Reading mutations in a minibinder against a RidA family protein

The target is a RidA family protein from Tremellomycetes: MLFNFGLLATLAALASASPLSSTSSSLAERNSDITRLGSVGKTLSGGTSFGNLVFVSGQVPVVNNTVVPGGIKNETAVCIEKVAAVLKEAGTDWSRVLKVTVLMQDINDFANMNEVYNAMIPDPKPARSAFEVGNLPVAGISVEIEAIAAL

The starting binder has 82 residues: GELFKKGEKKIKTPKSIEEFEKAVEEAKKQGFKIGFFDPSPDKLPVLFQDPPGPIRVIFVIPPEDIEEYRKKYSDYERIGAQ

The predicted pose of the binder on its target:
Amino acid sequence: MLFNFGLLATLAALASASPLSSTSSSLAERNSDITRLGSVGKTLSGGTSFGNLVFVSGQVPVVNNTVVPGGIKNETAVCIEKVAAVLKEAGTDWSRVLKVTVLMQDINDFANMNEVYNAMIPDPKPARSAFEVGNLPVAGISVEIEAIAAL
Amino acid sequence: GELFKKGEKKIKTPKSIEEFEKAVEEAKKQGFKIGFFDPSPDKLPVLFQDPPGPIRVIFVIPPEDIEEYRKKYSDYERIGAQ
Repeated sequence: MLFNFGLLATLAALASASPLSSTSSSLAERNSDITRLGSVGKTLSGGTSFGNLVFVSGQVPVVNNTVVPGGIKNETAVCIEKVAAVLKEAGTDWSRVLKVTVLMQDINDFANMNEVYNAMIPDPKPARSAFEVGNLPVAGISVEIEAIAAL
Repeated sequence: GELFKKGEKKIKTPKSIEEFEKAVEEAKKQGFKIGFFDPSPDKLPVLFQDPPGPIRVIFVIPPEDIEEYRKKYSDYERIGAQ
């Protein structure tokens, strides 16, 4: 309609819908503001973002379907590198990480894990929980690392 | 301690880029892999790995020197760089 008389008619037509109904987006439209990062598989995405937050799935020290050699030290480095790759895809980096969770197969690895973590993660360090779990989801790994970051 | 002794990983800060270059040349002679990790503008850890084995040394570059290292070693892939 070349004239905005349709605005007046549109107002009358919209009287049949509640303001919340007429202004609410569908679930499909609202889900379009969730970004998927990394691999998007059957069970999980490598990460997601919404608003100013990025959620990085737990990274495991597996490259080419093989657990990396070198034990907790090399495994920690690989996890940190893989988290960085997901953060990069999101347009952020480790300096904007808010929270880290470090899952260990054996708490006796804590000191060796920290040596690598402290050397590789920028200062100031993010908030963190680090603890031993009953089992990790991949046979033969010693560590898994997840992160939550700001854009 | 010796930079390339088997066993315990060492965390080092190079006193100069010339000292670091000597470590790079020694690492190449011994067949080590050198990885530049670039997690943020103010951090550039450099990992010396005894493949397929462990990380032997991590160099932590002083933040004020990072741009000099990025320039000199621009032919190395940097993991995590924006």

The site is largely helical. Binder strands lie against target Asn74, Ile80, Glu81, Ala84, Glu115, Val116, Ala119 and Met120, while a binder loop reaches target Trp94, Ile121 and Pro122. Nothing here is measured in a lab: the structures are predicted, and each outcome is judged by a computed score.

Q: How does p.Ile58Trp compare with the starting design?

A: It is inferior by the score and is dropped. Binder Ile58, on the fourth strand, rests against target Val116 and Ala119. With tryptophan the binder has no reliable placement, perhaps because the large ring cannot fit so near the helix.

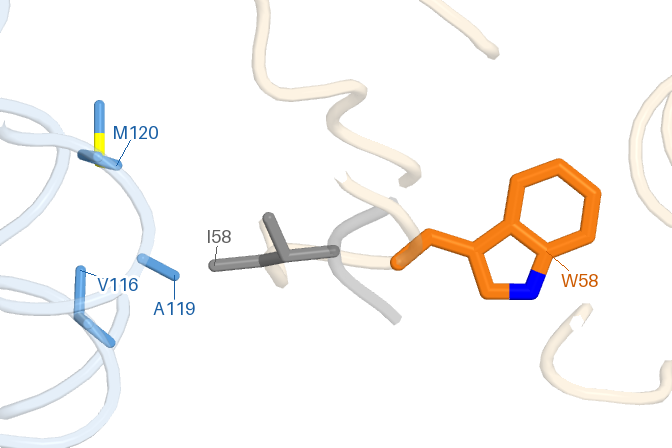
The mutation p.Ile58Trp, with the old side chain in gray, the new in orange, and target Val116, Ala119 and Met120 in blue. Each close-up shows one of several predicted models, with close polar atoms joined by dashes; the discussion ignores those that don't recur across predictions.

Q: What does p.Pro45Val do on the binder's third strand?

A: It is predicted to be helpful, and this design becomes the running best. Proline and valine both lie against target Met120, so the contacts do not explain the gain. Valine generally suits a strand better and may steady this one.

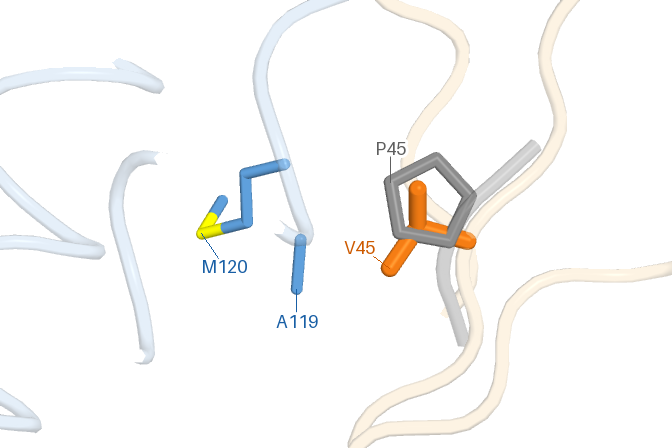
The mutation p.Pro45Val beside target Ala119 and Met120.

Q: What follows from two loop mutations, p.Lys43Gln and p.Gly80Tyr?

A: The design is far inferior by the score, and neither is kept. In the running best, binder Lys43 hydrogen-bonds to the backbone of target Ala119 and Ile121 and lies along Ile121 and Pro122, while binder Gly80 grazes target Glu81 and Ala85. The mutant's pose is uncertain, and the blame cannot be divided between the changes.

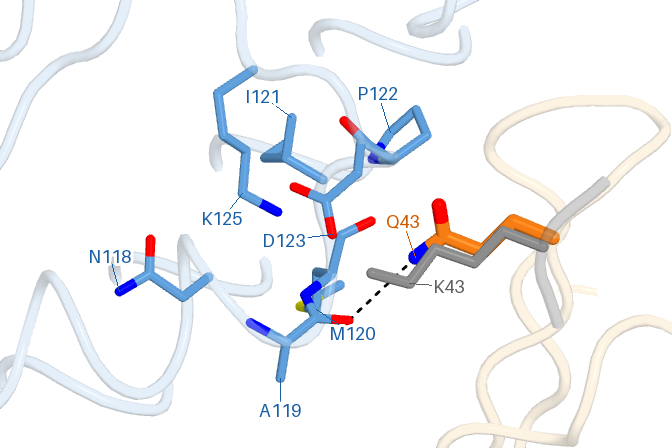
The mutation p.Lys43Gln near target Ala119, Ile121 and Pro122.

Q: How does a smaller side chain fare in p.Ile58Val?

A: The prediction is that it is harmful, so isoleucine stays. Valine, one carbon shorter, still meets target Ala119 but loses Val116. With tryptophan also inferior, the position appears to need enough reach without much bulk.

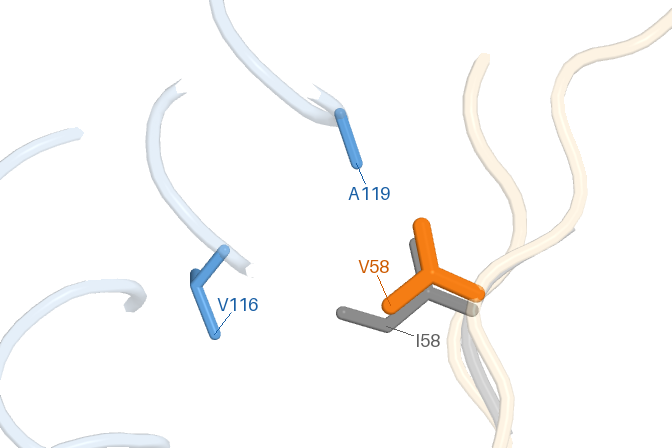
The mutation p.Ile58Val facing target Val116 and Ala119.

Q: What is the effect of p.Val45Gly?

A: It is predicted to be very harmful. Glycine removes the side chain that meets target Met120, and the binder can no longer be placed with confidence. Valine and proline both offer nonpolar surface and a restricted backbone, either of which may matter here.

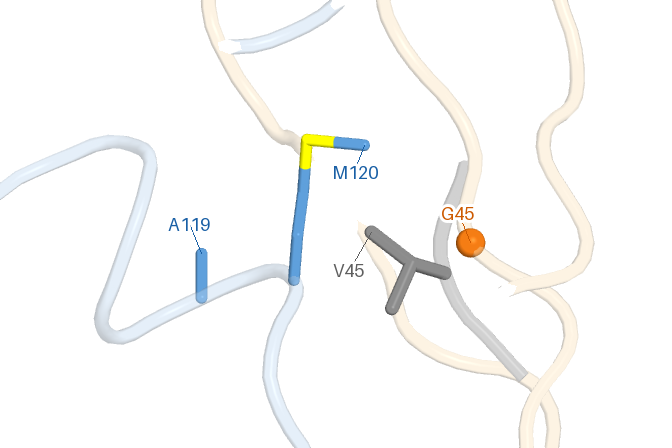
The mutation p.Val45Gly with target Ala119 and Met120.

Q: How does the design respond to p.Lys43Met?

A: By the score it is far inferior, and its pose is unreliable. Methionine is long and flexible like lysine, but cannot donate hydrogen bonds to the backbone of target Ala119 and Ile121. This suggests that lysine's charged tip matters, even with target Lys125 nearby.

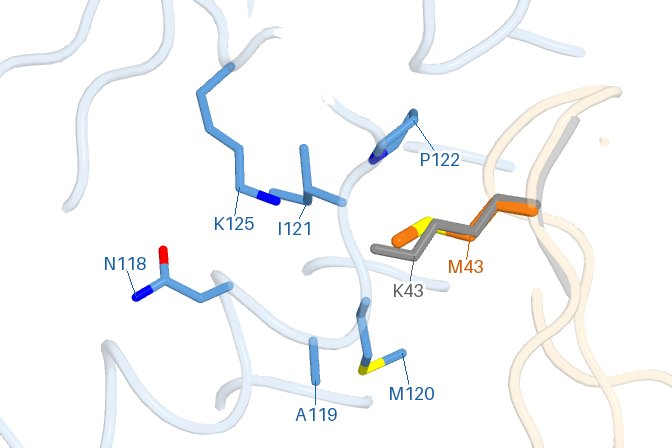
The p.Lys43Met variant laid onto the earlier pose, near target Ala119, Ile121 and Lys125.

Q: What happens when p.Leu47Gln and p.Val60Leu alter the third and fourth strands together?

A: The pair is predicted to be very harmful and is discarded. Binder Leu47 only brushes target Met120, whereas Gln47 hydrogen-bonds to target Glu81. Binder Val60 sits against target Ala119, which Leu60 hardly reaches, and binder Ile58 loses target Val116. The new polar bond seems not to repay the looser nonpolar fit, though neither mutation is tested alone.

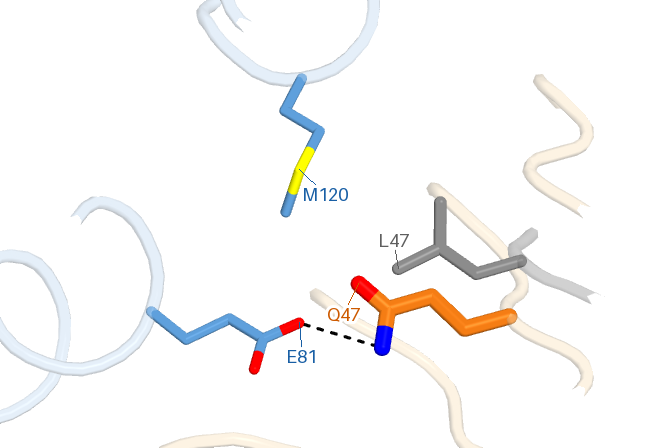
The mutation p.Leu47Gln with target Glu81 and Met120.

Q: What does reversing a charge with p.Lys43Glu do?

A: It leaves the design far inferior by the score, with no dependable pose. Glutamate might be expected to attract target Lys125, but it cannot replace lysine as a donor to the backbone of target Ala119 and Ile121. Those carbonyl oxygens probably count for more than the neighboring charge.

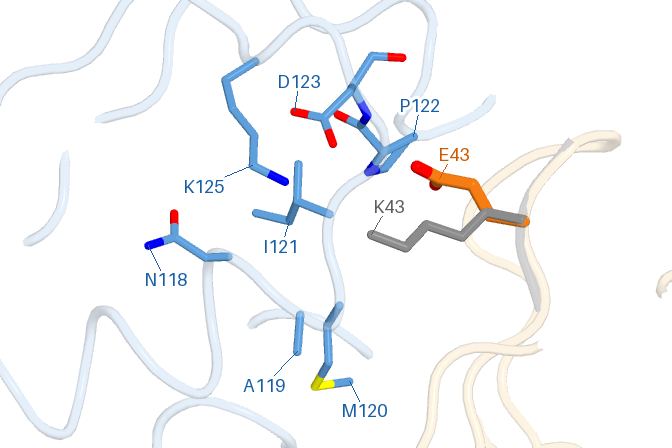
The p.Lys43Glu variant laid onto the earlier pose, near target Ala119, Ile121 and Lys125.

Q: How does p.Phe37Ile fare on the binder's second strand?

A: It is predicted to be very harmful. Binder Phe37 spans target Ile80, Glu81, Ala84 and Met120, and with isoleucine the modelled complex becomes uncertain. Isoleucine is also hydrophobic, so the ring's breadth and reach are probably what this patch needs.

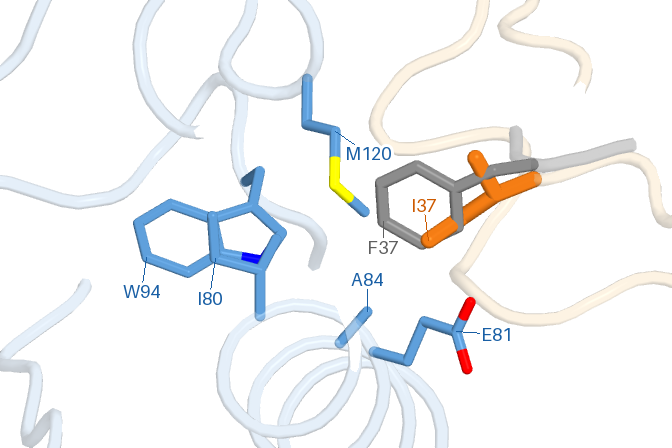
The mutation p.Phe37Ile among target Ile80, Glu81, Ala84, Trp94 and Met120.

Q: What comes of placing a polar aromatic in the loop with p.Lys43Tyr?

A: The result is far inferior by the score, and the binder's position is unresolved. Tyrosine can donate a hydrogen bond, but its rigid ring may hold the hydroxyl away from the target backbone that lysine reaches.

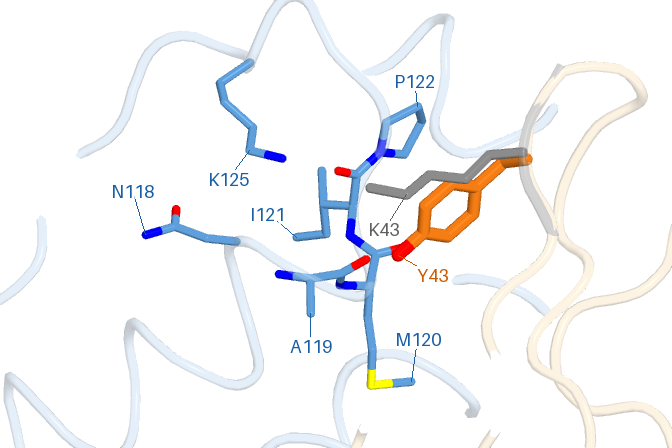
The p.Lys43Tyr variant laid onto the earlier pose, beside target Ala119, Ile121 and Pro122.

Q: And how does p.Lys43Trp compare with the running best?

A: It too is predicted to be very harmful, with no trustworthy pose. Tryptophan offers ample surface for target Pro122, but its neutral ring NH is apparently no substitute for lysine's ammonium group.

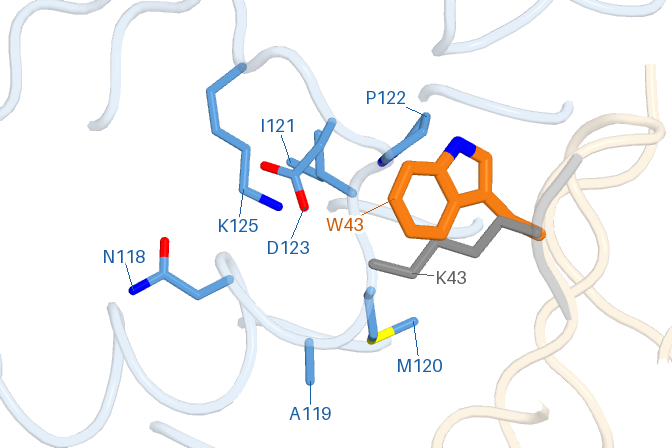
The p.Lys43Trp variant laid onto the earlier pose, beside target Ala119, Ile121 and Pro122.

Q: What about p.Lys43Phe?

A: This design is far inferior by the score and cannot be placed reliably, so lysine stays. Aromatic rings often stack on proline, but any such contact with target Pro122 seems unable to make up for lysine's hydrogen bonds.

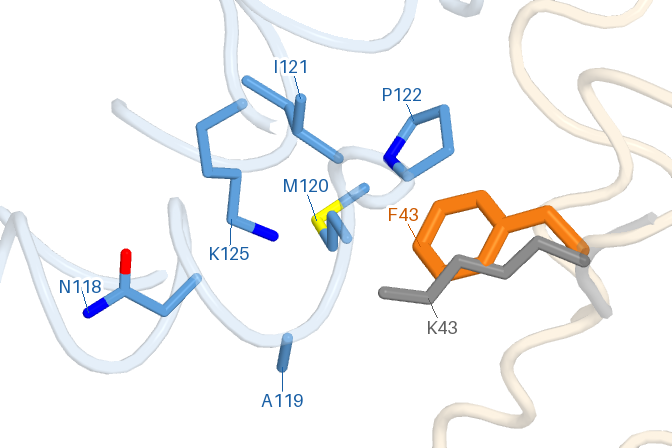
The p.Lys43Phe variant laid onto the earlier pose, beside target Ala119, Ile121 and Pro122.

Q: What does p.Lys9Gln do in another binder loop?

A: It is superior by the score and joins Val45 in the running best. Binder Lys9 has no lasting contact, whereas Gln9 lies against target Lys73, plausibly because a repulsion between like charges is gone. Elsewhere, binder Ile11 regains its starting contacts with target Glu115 and Ala119, and binder Pro54 meets target Asn74. Binder Lys43 loses its bond to target Ile121 while keeping that to Ala119, and binder Ile58 loses target Val116, so the gain may reflect a wider adjustment.

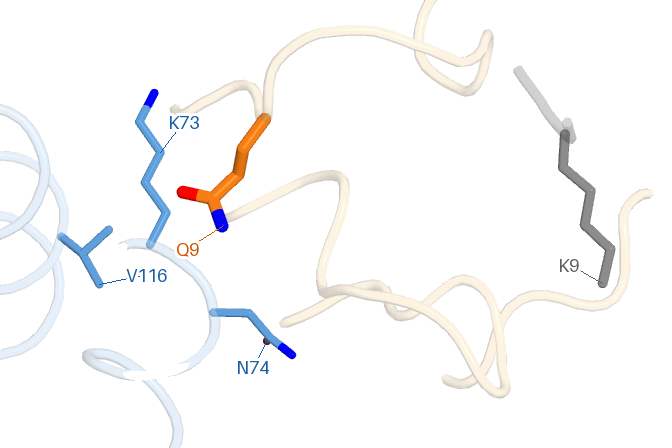
The mutation p.Lys9Gln, with the old binder laid onto the new pose, near target Lys73, Asn74 and Val116.

Q: How does p.Gly80Trp fare near the binder's C terminus?

A: It is predicted to be harmless but brings no clear gain, and it is not carried forward. Binder Gly80 skims target Ala85 and Lys88, Trp80 settles against them, and binder Ala81 picks up target Lys82. Added contact does not necessarily improve a design.

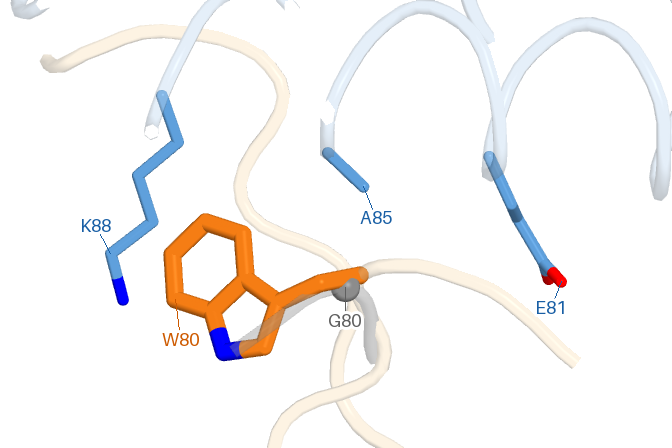
The mutation p.Gly80Trp with target Glu81, Ala85 and Lys88.

Q: What is the effect of a small polar residue, as in p.Lys43Ser?

A: The design is far inferior by the score, and its pose is in doubt. In the running best, binder Lys43 bonds to the backbone of target Ala119 and lies against target Met120 and Pro122. Serine is a donor, but it is uncharged and probably too short for this role.

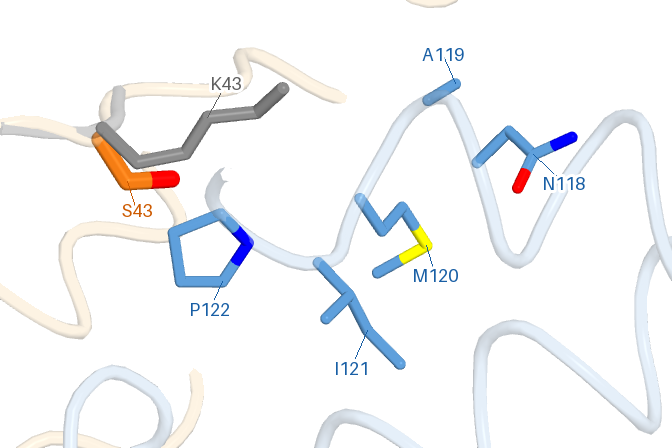
The p.Lys43Ser variant laid onto the earlier pose, near target Ala119, Met120 and Pro122.

Q: What does p.Ile11Asn do on the binder's first strand?

A: It is predicted to be harmful and is dropped. Isoleucine's packing against target Glu115 and Ala119 gives way to a hydrogen bond with the Glu115 backbone. Binder Ile58 gains target Val116 and Ala119, but binder Lys43 loses target Met120, and target Asn74 loses its contact with binder Pro54 and its bond to the backbone of binder Ile55. A nonpolar residue here may seat the whole binder better.

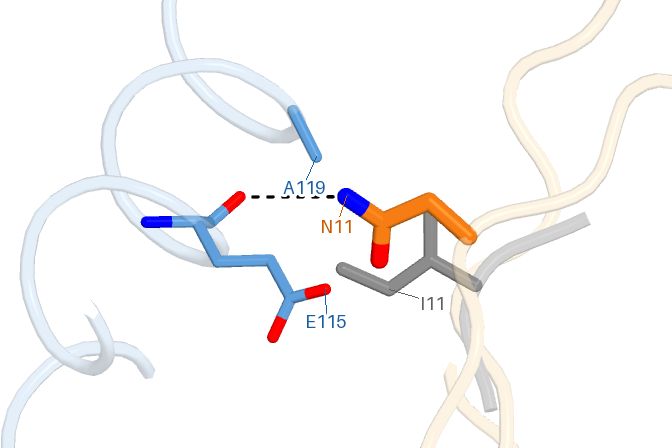
The mutation p.Ile11Asn facing target Glu115 and Ala119.

Q: How does the loop mutation p.Ser40Lys turn out?

A: By the score it is far inferior, so serine stays. Binder Ser40 fits against target Ser95 and Pro122, whereas lysine only grazes these and target Asp93. The backbone hydrogen bond between binder Pro39 and target Trp94 also disappears, suggesting that the longer side chain displaces the loop.

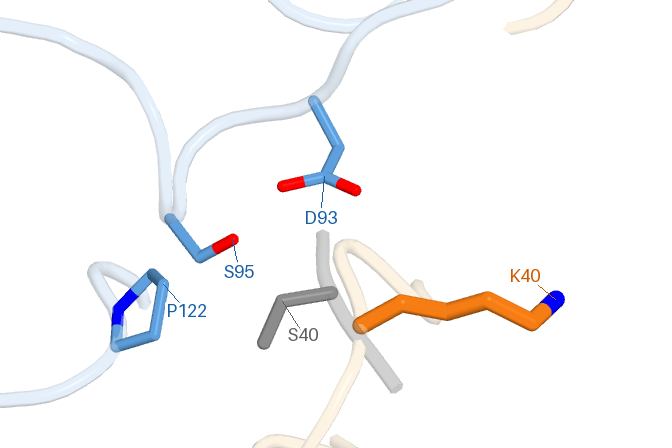
The mutation p.Ser40Lys near target Asp93, Ser95 and Pro122.

Q: What do p.Gly35Arg, on the second strand, and p.Pro54Ile, in a loop, do together?

A: The pair is predicted to be helpful, and both enter the running best. Binder Gly35 has no stable contact, while Arg35 forms a salt bridge with target Glu81. Binder Pro54 touches target Gly70 and Asn74, while Ile54 covers target Pro69 and Gly70. The backbone of binder Gly53 now bonds to target Asn74, and binder Ile58 recovers target Val116. Either mutation, or both, could account for the gain.

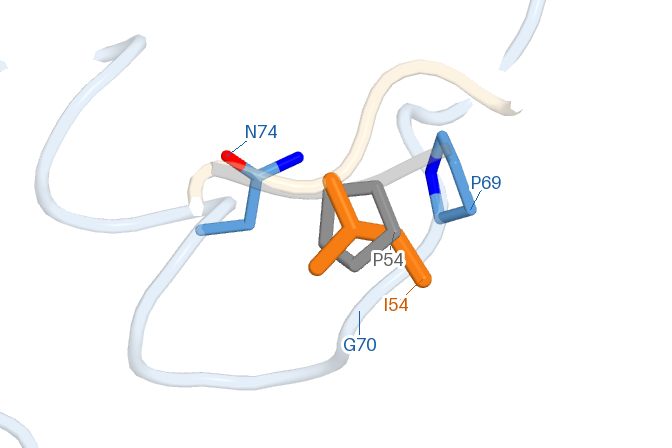
The mutation p.Pro54Ile with target Pro69, Gly70 and Asn74.

The best design overall carries p.Lys9Gln, p.Gly35Arg, p.Pro45Val and p.Pro54Ile. It is far superior to the start by the score, and its interface is predicted with confidence.

Its sequence is: GELFKKGEQKIKTPKSIEEFEKAVEEAKKQGFKIRFFDPSPDKLVVLFQDPPGIIRVIFVIPPEDIEEYRKKYSDYERIGAQ

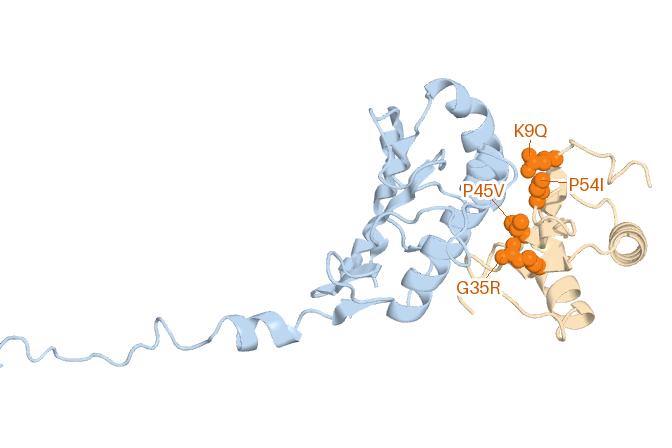
The final complex, with the target in pale blue, the binder in pale orange, and side chains that differ from the start as orange spheres.

Against this target, the predictions favor a well-fitted nonpolar face over target Val116, Ala119 and Met120. On the binder, that means an aromatic Phe37, a strand-friendly Val45, and isoleucines at 11 and 58, with Leu47 and Val60 supported only as a pair. They strongly favor binder Lys43, whose long, positively charged side chain donates to the target backbone, and a small Ser40 beside the backbone bond from binder Pro39 to target Trp94.

At the rim, the predictions favor a neutral binder Gln9 by target Lys73 and, jointly, binder Arg35 at target Glu81 with binder Ile54 over target Pro69 and Gly70. Binder position 80 accepts glycine or tryptophan about equally. The binder changes they disfavor are replacing Lys43, removing the ring at 37, putting glycine at 45, lysine at 40 or asparagine at 11, and making position 58 shorter or much bulkier.